Interviewer: The target is a glutaredoxin from Eubacteriales, possibly one domain of the full protein, and the design is a 73-residue minibinder.

Target sequence: MSKNVLIYTFETCPYCIRAKRLLSRNNIEFQEVDITNDEDKLNDLEKKTGVGTVPQIFVDGNFIGGCDDLYELYRNKEFPKVFGE

Starting binder: QSRRRSYYYYKRLISKAILRLFTRFLEENEELDENIEDVEELIRGFRRFAREQGFEDLEQIELFVEFMREFPQ

Co-folded model of the target and the binder:
Amino acid sequence: MSKNVLIYTFETCPYCIRAKRLLSRNNIEFQEVDITNDEDKLNDLEKKTGVGTVPQIFVDGNFIGGCDDLYELYRNKEFPKVFGE
Amino acid sequence: QSRRRSYYYYKRLISKAILRLFTRFLEENEELDENIEDVEELIRGFRRFAREQGFEDLEQIELFVEFMREFPQ
């Protein structure tokens, strides 16, 4: 059973690029929602998560964090638990 | 907290060329990237890569590095 991975991004954000690359290197499929010019969506995300930056990564609707959080999960070998590998 | 003014500044000025260079850096240095724990290490690696590739727009390099420092994530 695959998990639904969703990442909110800005086009020019280096950490969005970095997060997507890490997911791809680990064969984790994801849907990208580019919100570069969607101020209302970013504000809504900040209200929901407490975070006003991108990337913002969700697994089956649960917020798991941004790029630093993703790398921490990876380094702690938690990708199988989080993404169901 | 809004970072719109500061982020918007970088969004407007960062070129597609420097974004492609950064993407290539990550693609060609996967093992290094996977073991980086802080932004200054990432920046040092990227600066080295840019120099090795002969990337000529030094102002873009510095702008991109500033962006990486201002929005650590």

What is the site like?

Designer: The target offers a patch around F10, T12, P14, Y15 and I17, beside a positively charged stretch of R18, R21 and R25. Its Y71, Y74 and R75 extend the site. All structures and binding effects here are computed, not measured, and may be mistaken. Changes always refer to the binder.

Interviewer: Is L42V bad news for binding?

Designer: Yes, the prediction is worse. In the binder's fourth helix, L42 rests against the target's R18, which valine hardly reaches. The shorter side chain probably leaves a gap, and the binder's F22 and L26 also slip off the target's I17.

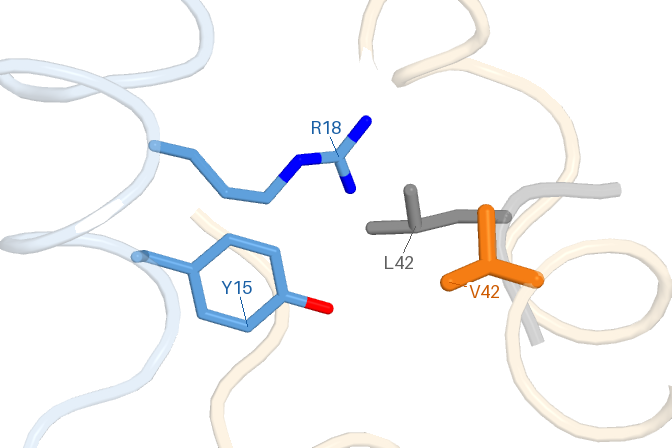
L42V near the target's Y15 and R18, with the old side chain gray, the new one orange and target residues blue. These views use one predicted model apiece and draw its polar contacts as dashes; the description keeps to bonds found in a majority of the models.

Interviewer: E34L+F71L would impair recognition of the target. True?

Designer: Not true; predicted recognition improves, and this becomes the current lead. In the third helix, L34 gives up glutamate's salt bridge to the target's R25 and hydrogen bond to Y74, but still leans on Y74 and bonds to R75 through its backbone. In the binder's tail, L71 settles against the target's P14 and Y15, where phenylalanine only grazed Y15. The binder's R4 also engages the target's L42, N43 and E46. Better nonpolar fit may help, but neither change can be credited alone.

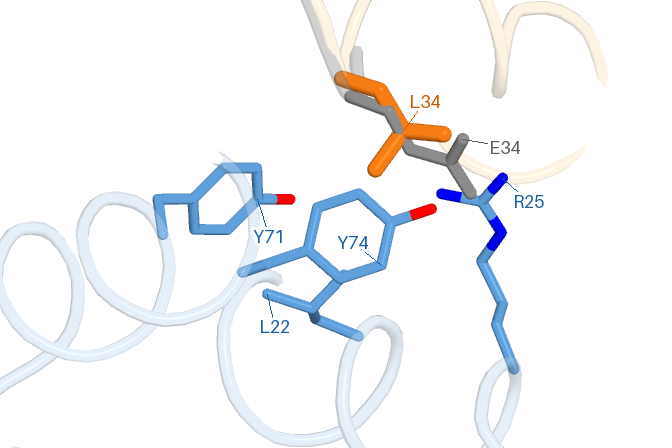
E34L with the target's L22, R25, Y71 and Y74.

Interviewer: Does E30F+I36R make a better binder?

Designer: No, a far worse one in the prediction. In the third helix, F30 still touches the target's R25 but cannot form glutamate's salt bridge. At loop position 36, the backbone hydrogen bond moves from the target's R75 to R18. Removing a negative charge and adding a positive one may suit these arginines poorly.

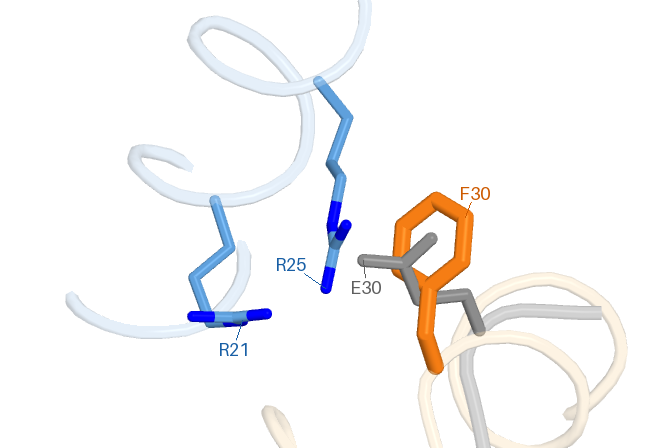
E30F with the target's R21 and R25.

Interviewer: Is Q73R bad news?

Designer: Neither good nor bad, as modelled, so the lead stays. The binder's terminal glutamine hydrogen-bonds to the target's R18 and pairs backbones with C67 and D68. Arginine loses those bonds but forms a salt bridge with D68 and remains against Y15, seemingly an even trade.

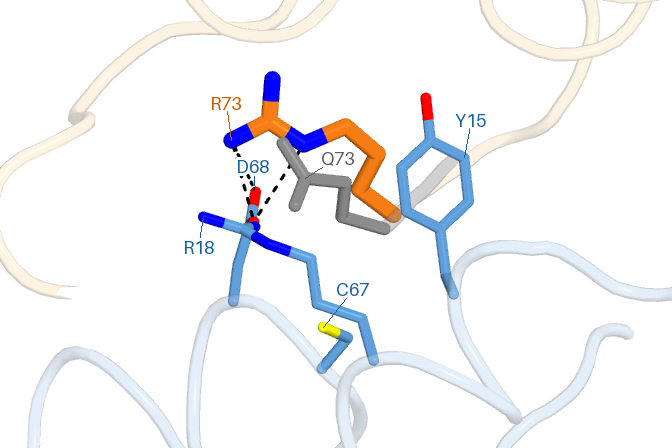
Q73R with the target's Y15, R18, C67 and D68.

Interviewer: I36R alone would impair recognition. True?

Designer: True, predicted recognition suffers. The backbone bond to the target's R75 disappears, as does the one from the binder's D33 to the target's R18. Isoleucine may hold this loop in a useful shape. The drop is smaller than with E30F included, suggesting that phenylalanine added harm.

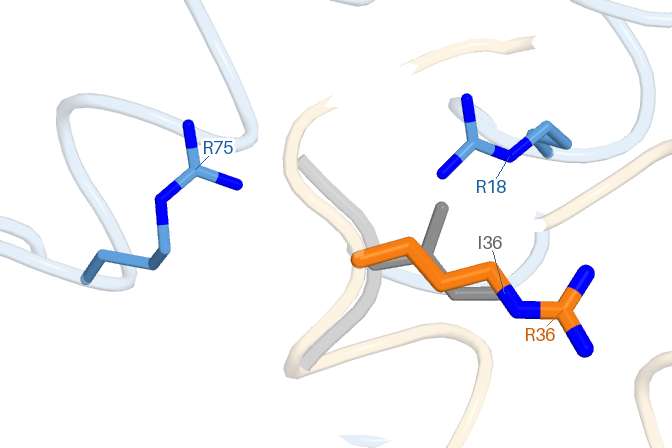
I36R with the target's R18 and R75.

Interviewer: Does E37R improve the binder?

Designer: Yes, by prediction, and it becomes the current lead. Glutamate in this loop scarcely meets the target's R75, whereas arginine lies against it. Arginines can stack their flat ends, but like charges also repel, so the contacts don't fully explain the gain.

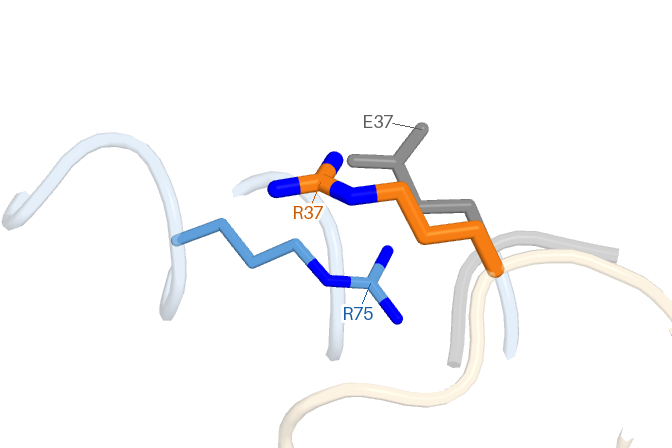
E37R with the target's R75.

Interviewer: Is L34D bad for binding?

Designer: No, the prediction is about level, and leucine stays. It lies against the target's R25 and Y74. Aspartate keeps the Y74 contact, forms a salt bridge with R25 and bonds to R75 through its backbone. Apparently either nonpolar contact or charge pairing serves here.

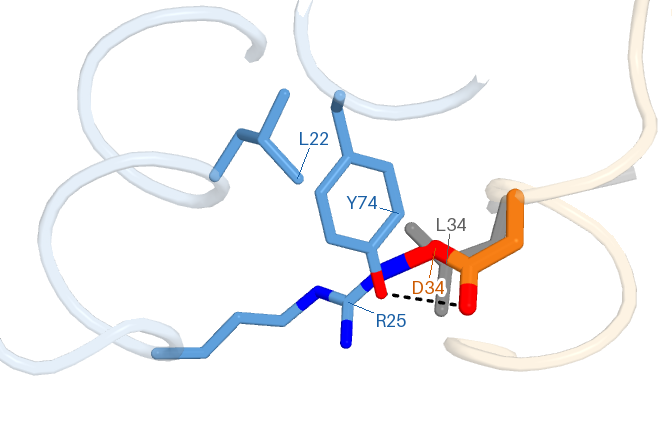
L34D with the target's L22, R25 and Y74.

Interviewer: Y7E would weaken recognition. True?

Designer: Not true; computed recognition holds steady, and the lead is unchanged. In the first helix, glutamate loses tyrosine's hydrogen bond to the target's T12 but still touches F10, which the binder's K11 now meets too. The ring seems dispensable.

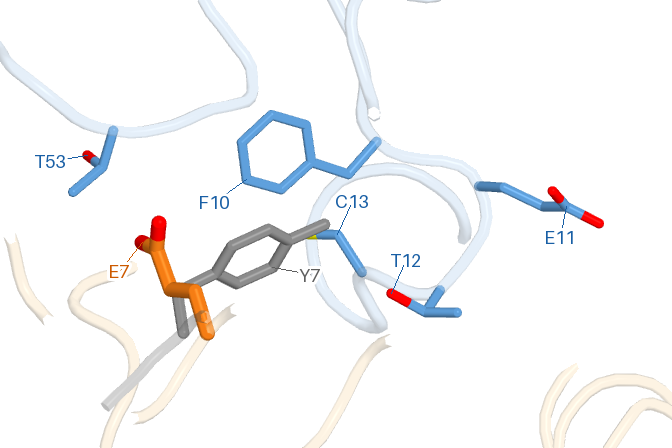
Y7E with the target's F10, E11, T12, C13 and T53.

Interviewer: Does K16Y+L42E+Q73N make a better binder?

Designer: No, it is predicted to be far worse, with no reliable placement on the target. Beforehand, K16 in the second helix only brushes the target's E11, L42 meets R18, and Q73 holds the region around D68. Without a trustworthy structure, I can't assign blame.

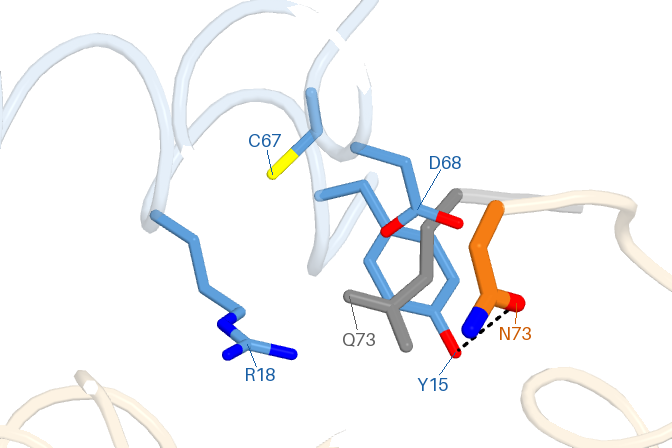
Q73N with the target's Y15, R18, C67 and D68.

Interviewer: Is K11Q+E27D+E70L bad news?

Designer: No, the prediction is good news, and this is now the current lead. In the first helix, Q11 rests on the target's T36 instead of hydrogen-bonding to its backbone. In the second, D27 forms a salt bridge with the target's R21, which glutamate merely touched in the previous lead. Position 70, in the fifth helix, has no lasting contact either way. The bridge is a plausible contributor, but it isn't isolated.

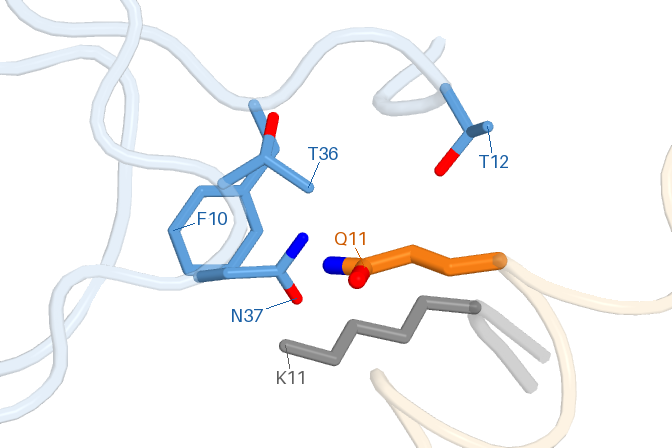
K11Q with the target's F10, T12, T36 and N37.

Interviewer: I43V would impair recognition. True?

Designer: Not true; the prediction barely moves, and isoleucine stays. Neither side chain at this fourth-helix position contacts the target consistently, so losing a methyl group probably matters little.

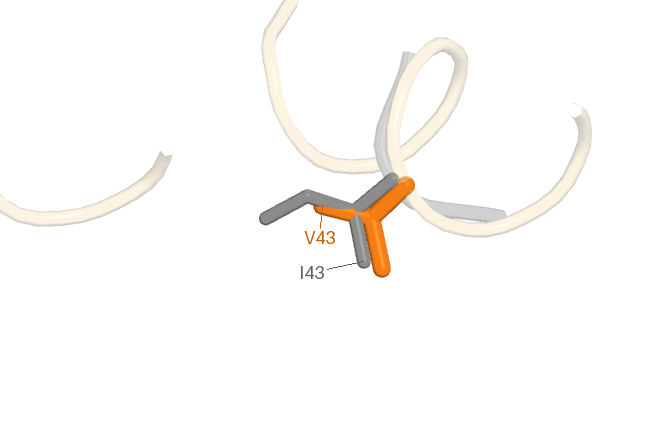
I43V, with no target residue close enough to draw.

Interviewer: Does E30P+M68R give a better binder?

Designer: No, a much worse one, as computed. P30 loses the salt bridge and nearly all contact with the target's R25. In the fifth helix, M68 covers the target's P14 and bonds to Y15 through its backbone; arginine instead lies against Y15 and pairs with the target's D68. The binder's F22 and L26 also leave the target's I17. Lost nonpolar contact may outweigh the new bridge.

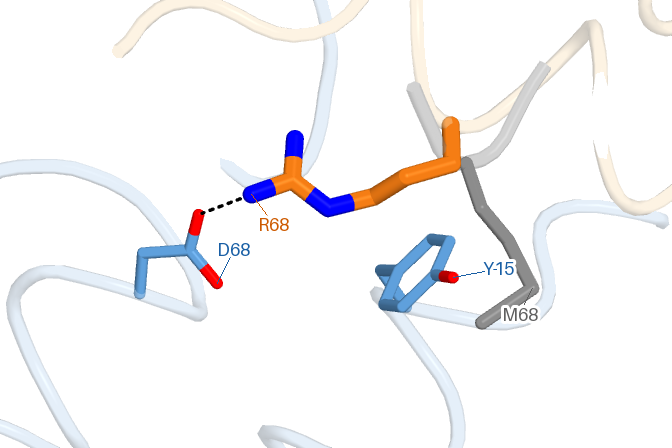
M68R with the target's Y15 and D68, the old binder laid onto the new pose.

Interviewer: Is R37L bad news?

Designer: Yes, predicted binding is worse. Leucine still touches the target's R75 and removes the like-charge pairing, yet arginine outperforms it, as it did glutamate. The contacts don't show why.

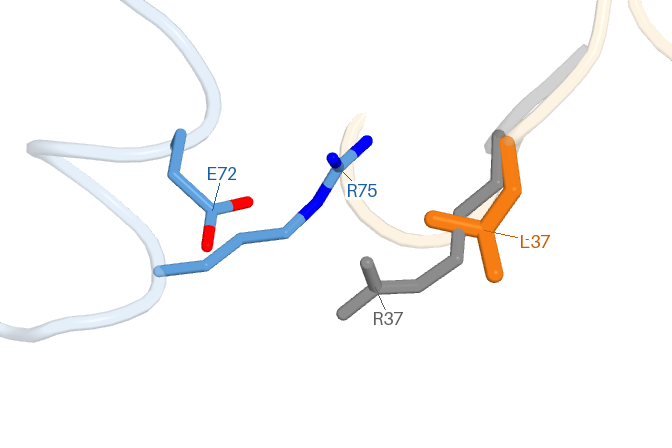
R37L with the target's E72 and R75.

Interviewer: E56S would impair recognition. True?

Designer: True, and severely, in the prediction. Neither residue at this loop position has a steady partner on the target, but the binder shifts and its R4 loses the target's L42, N43 and E46. Glutamate may support the binder's own shape, though that is only an inference.

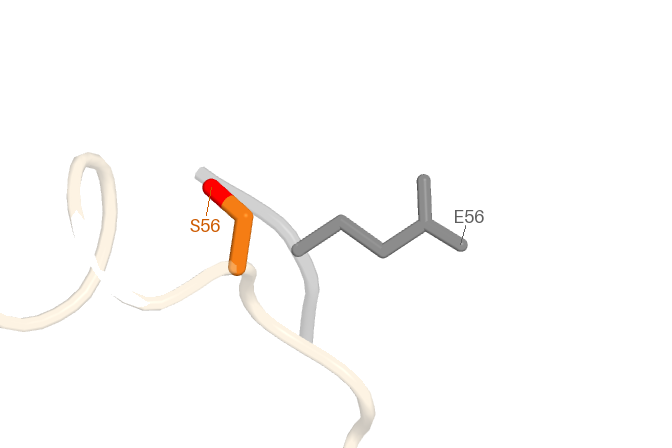
E56S, the old binder laid onto the new pose, with no target residue close enough to draw.

Interviewer: Does R4T+L26Y+E30W improve things?

Designer: No, the modelled result is far worse. In the first helix, T4 loses arginine's contacts, including the salt bridge to the target's E46. In the second, Y26 gains a hydrogen bond to the target's Y71 but leaves I17. W30 touches the target's L22 and R25 without a salt bridge. The new contacts apparently don't repay the losses, though no single change can be blamed.

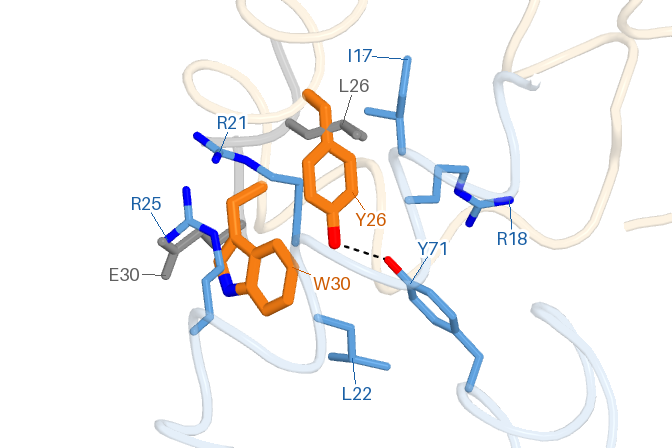
L26Y and E30W with the target's I17, R18, R21, L22, R25 and Y71.

Interviewer: Is I14L+R20E+E30P bad for binding?

Designer: No, it is predicted to be about the same, so the lead stays. Loop residue L14 meets the target's T12 as isoleucine did, and position 20 in the second helix has no steady contact. P30 touches the target's R25 without the salt bridge. That bridge is thus dispensable in this combination, which casts suspicion on M68R in the earlier proline variant.

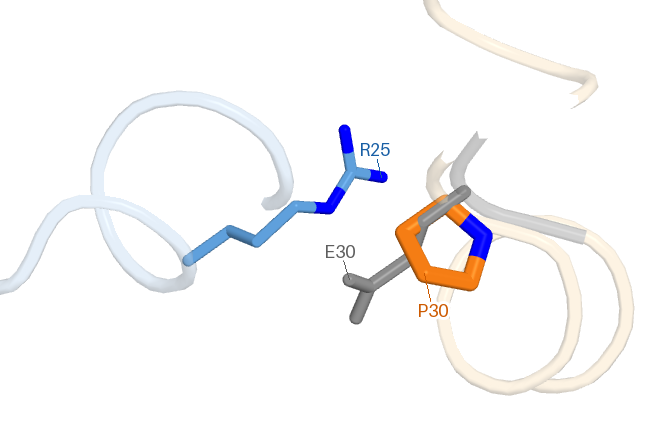
E30P with the target's R25.

Interviewer: Which design is best overall?

Designer: The one carrying K11Q+E27D+E34L+E37R+E70L+F71L. It is predicted to bind far better than the start, with a confidently modelled interface.

Final binder: QSRRRSYYYYQRLISKAILRLFTRFLDENEELDLNIRDVEELIRGFRRFAREQGFEDLEQIELFVEFMRLLPQ

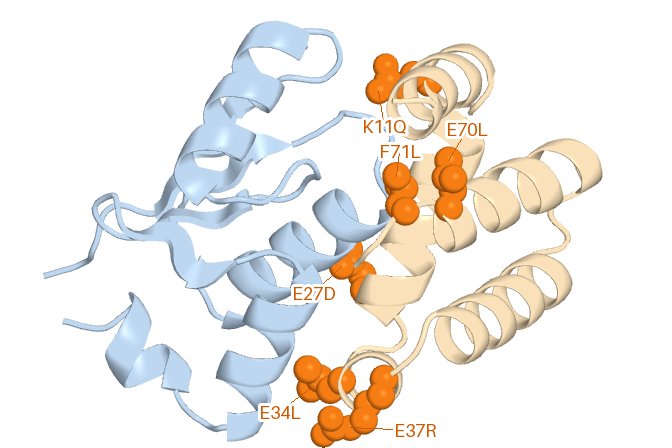
The final complex, with the target pale blue, the binder pale orange and side chains that differ from the start as orange spheres.

Interviewer: What does this target want from a binder?

Designer: The predictions favor nonpolar cover for the target's P14, Y15 and I17, supplied by the binder's L19, F22, L26, F64, F67, M68 and L71. The target's R18, R21 and R25 are met by the binder's acidic D27, E30 and D33, with its L42 against R18. At the edges, the binder's R4 pairs with the target's E46, and its I36 and R37 engage R75. Several of these positions were never varied alone, so their roles are inferred from the structure.

Binder positions 7, 34, 43 and 73 tolerate the alternatives tried individually. The predictions argue against valine at 42, arginine at 36, glutamate or leucine at 37, and serine at 56, even though that residue makes no steady target contact. More tentatively, they disfavor aromatic residues at 30 and arginine at 68.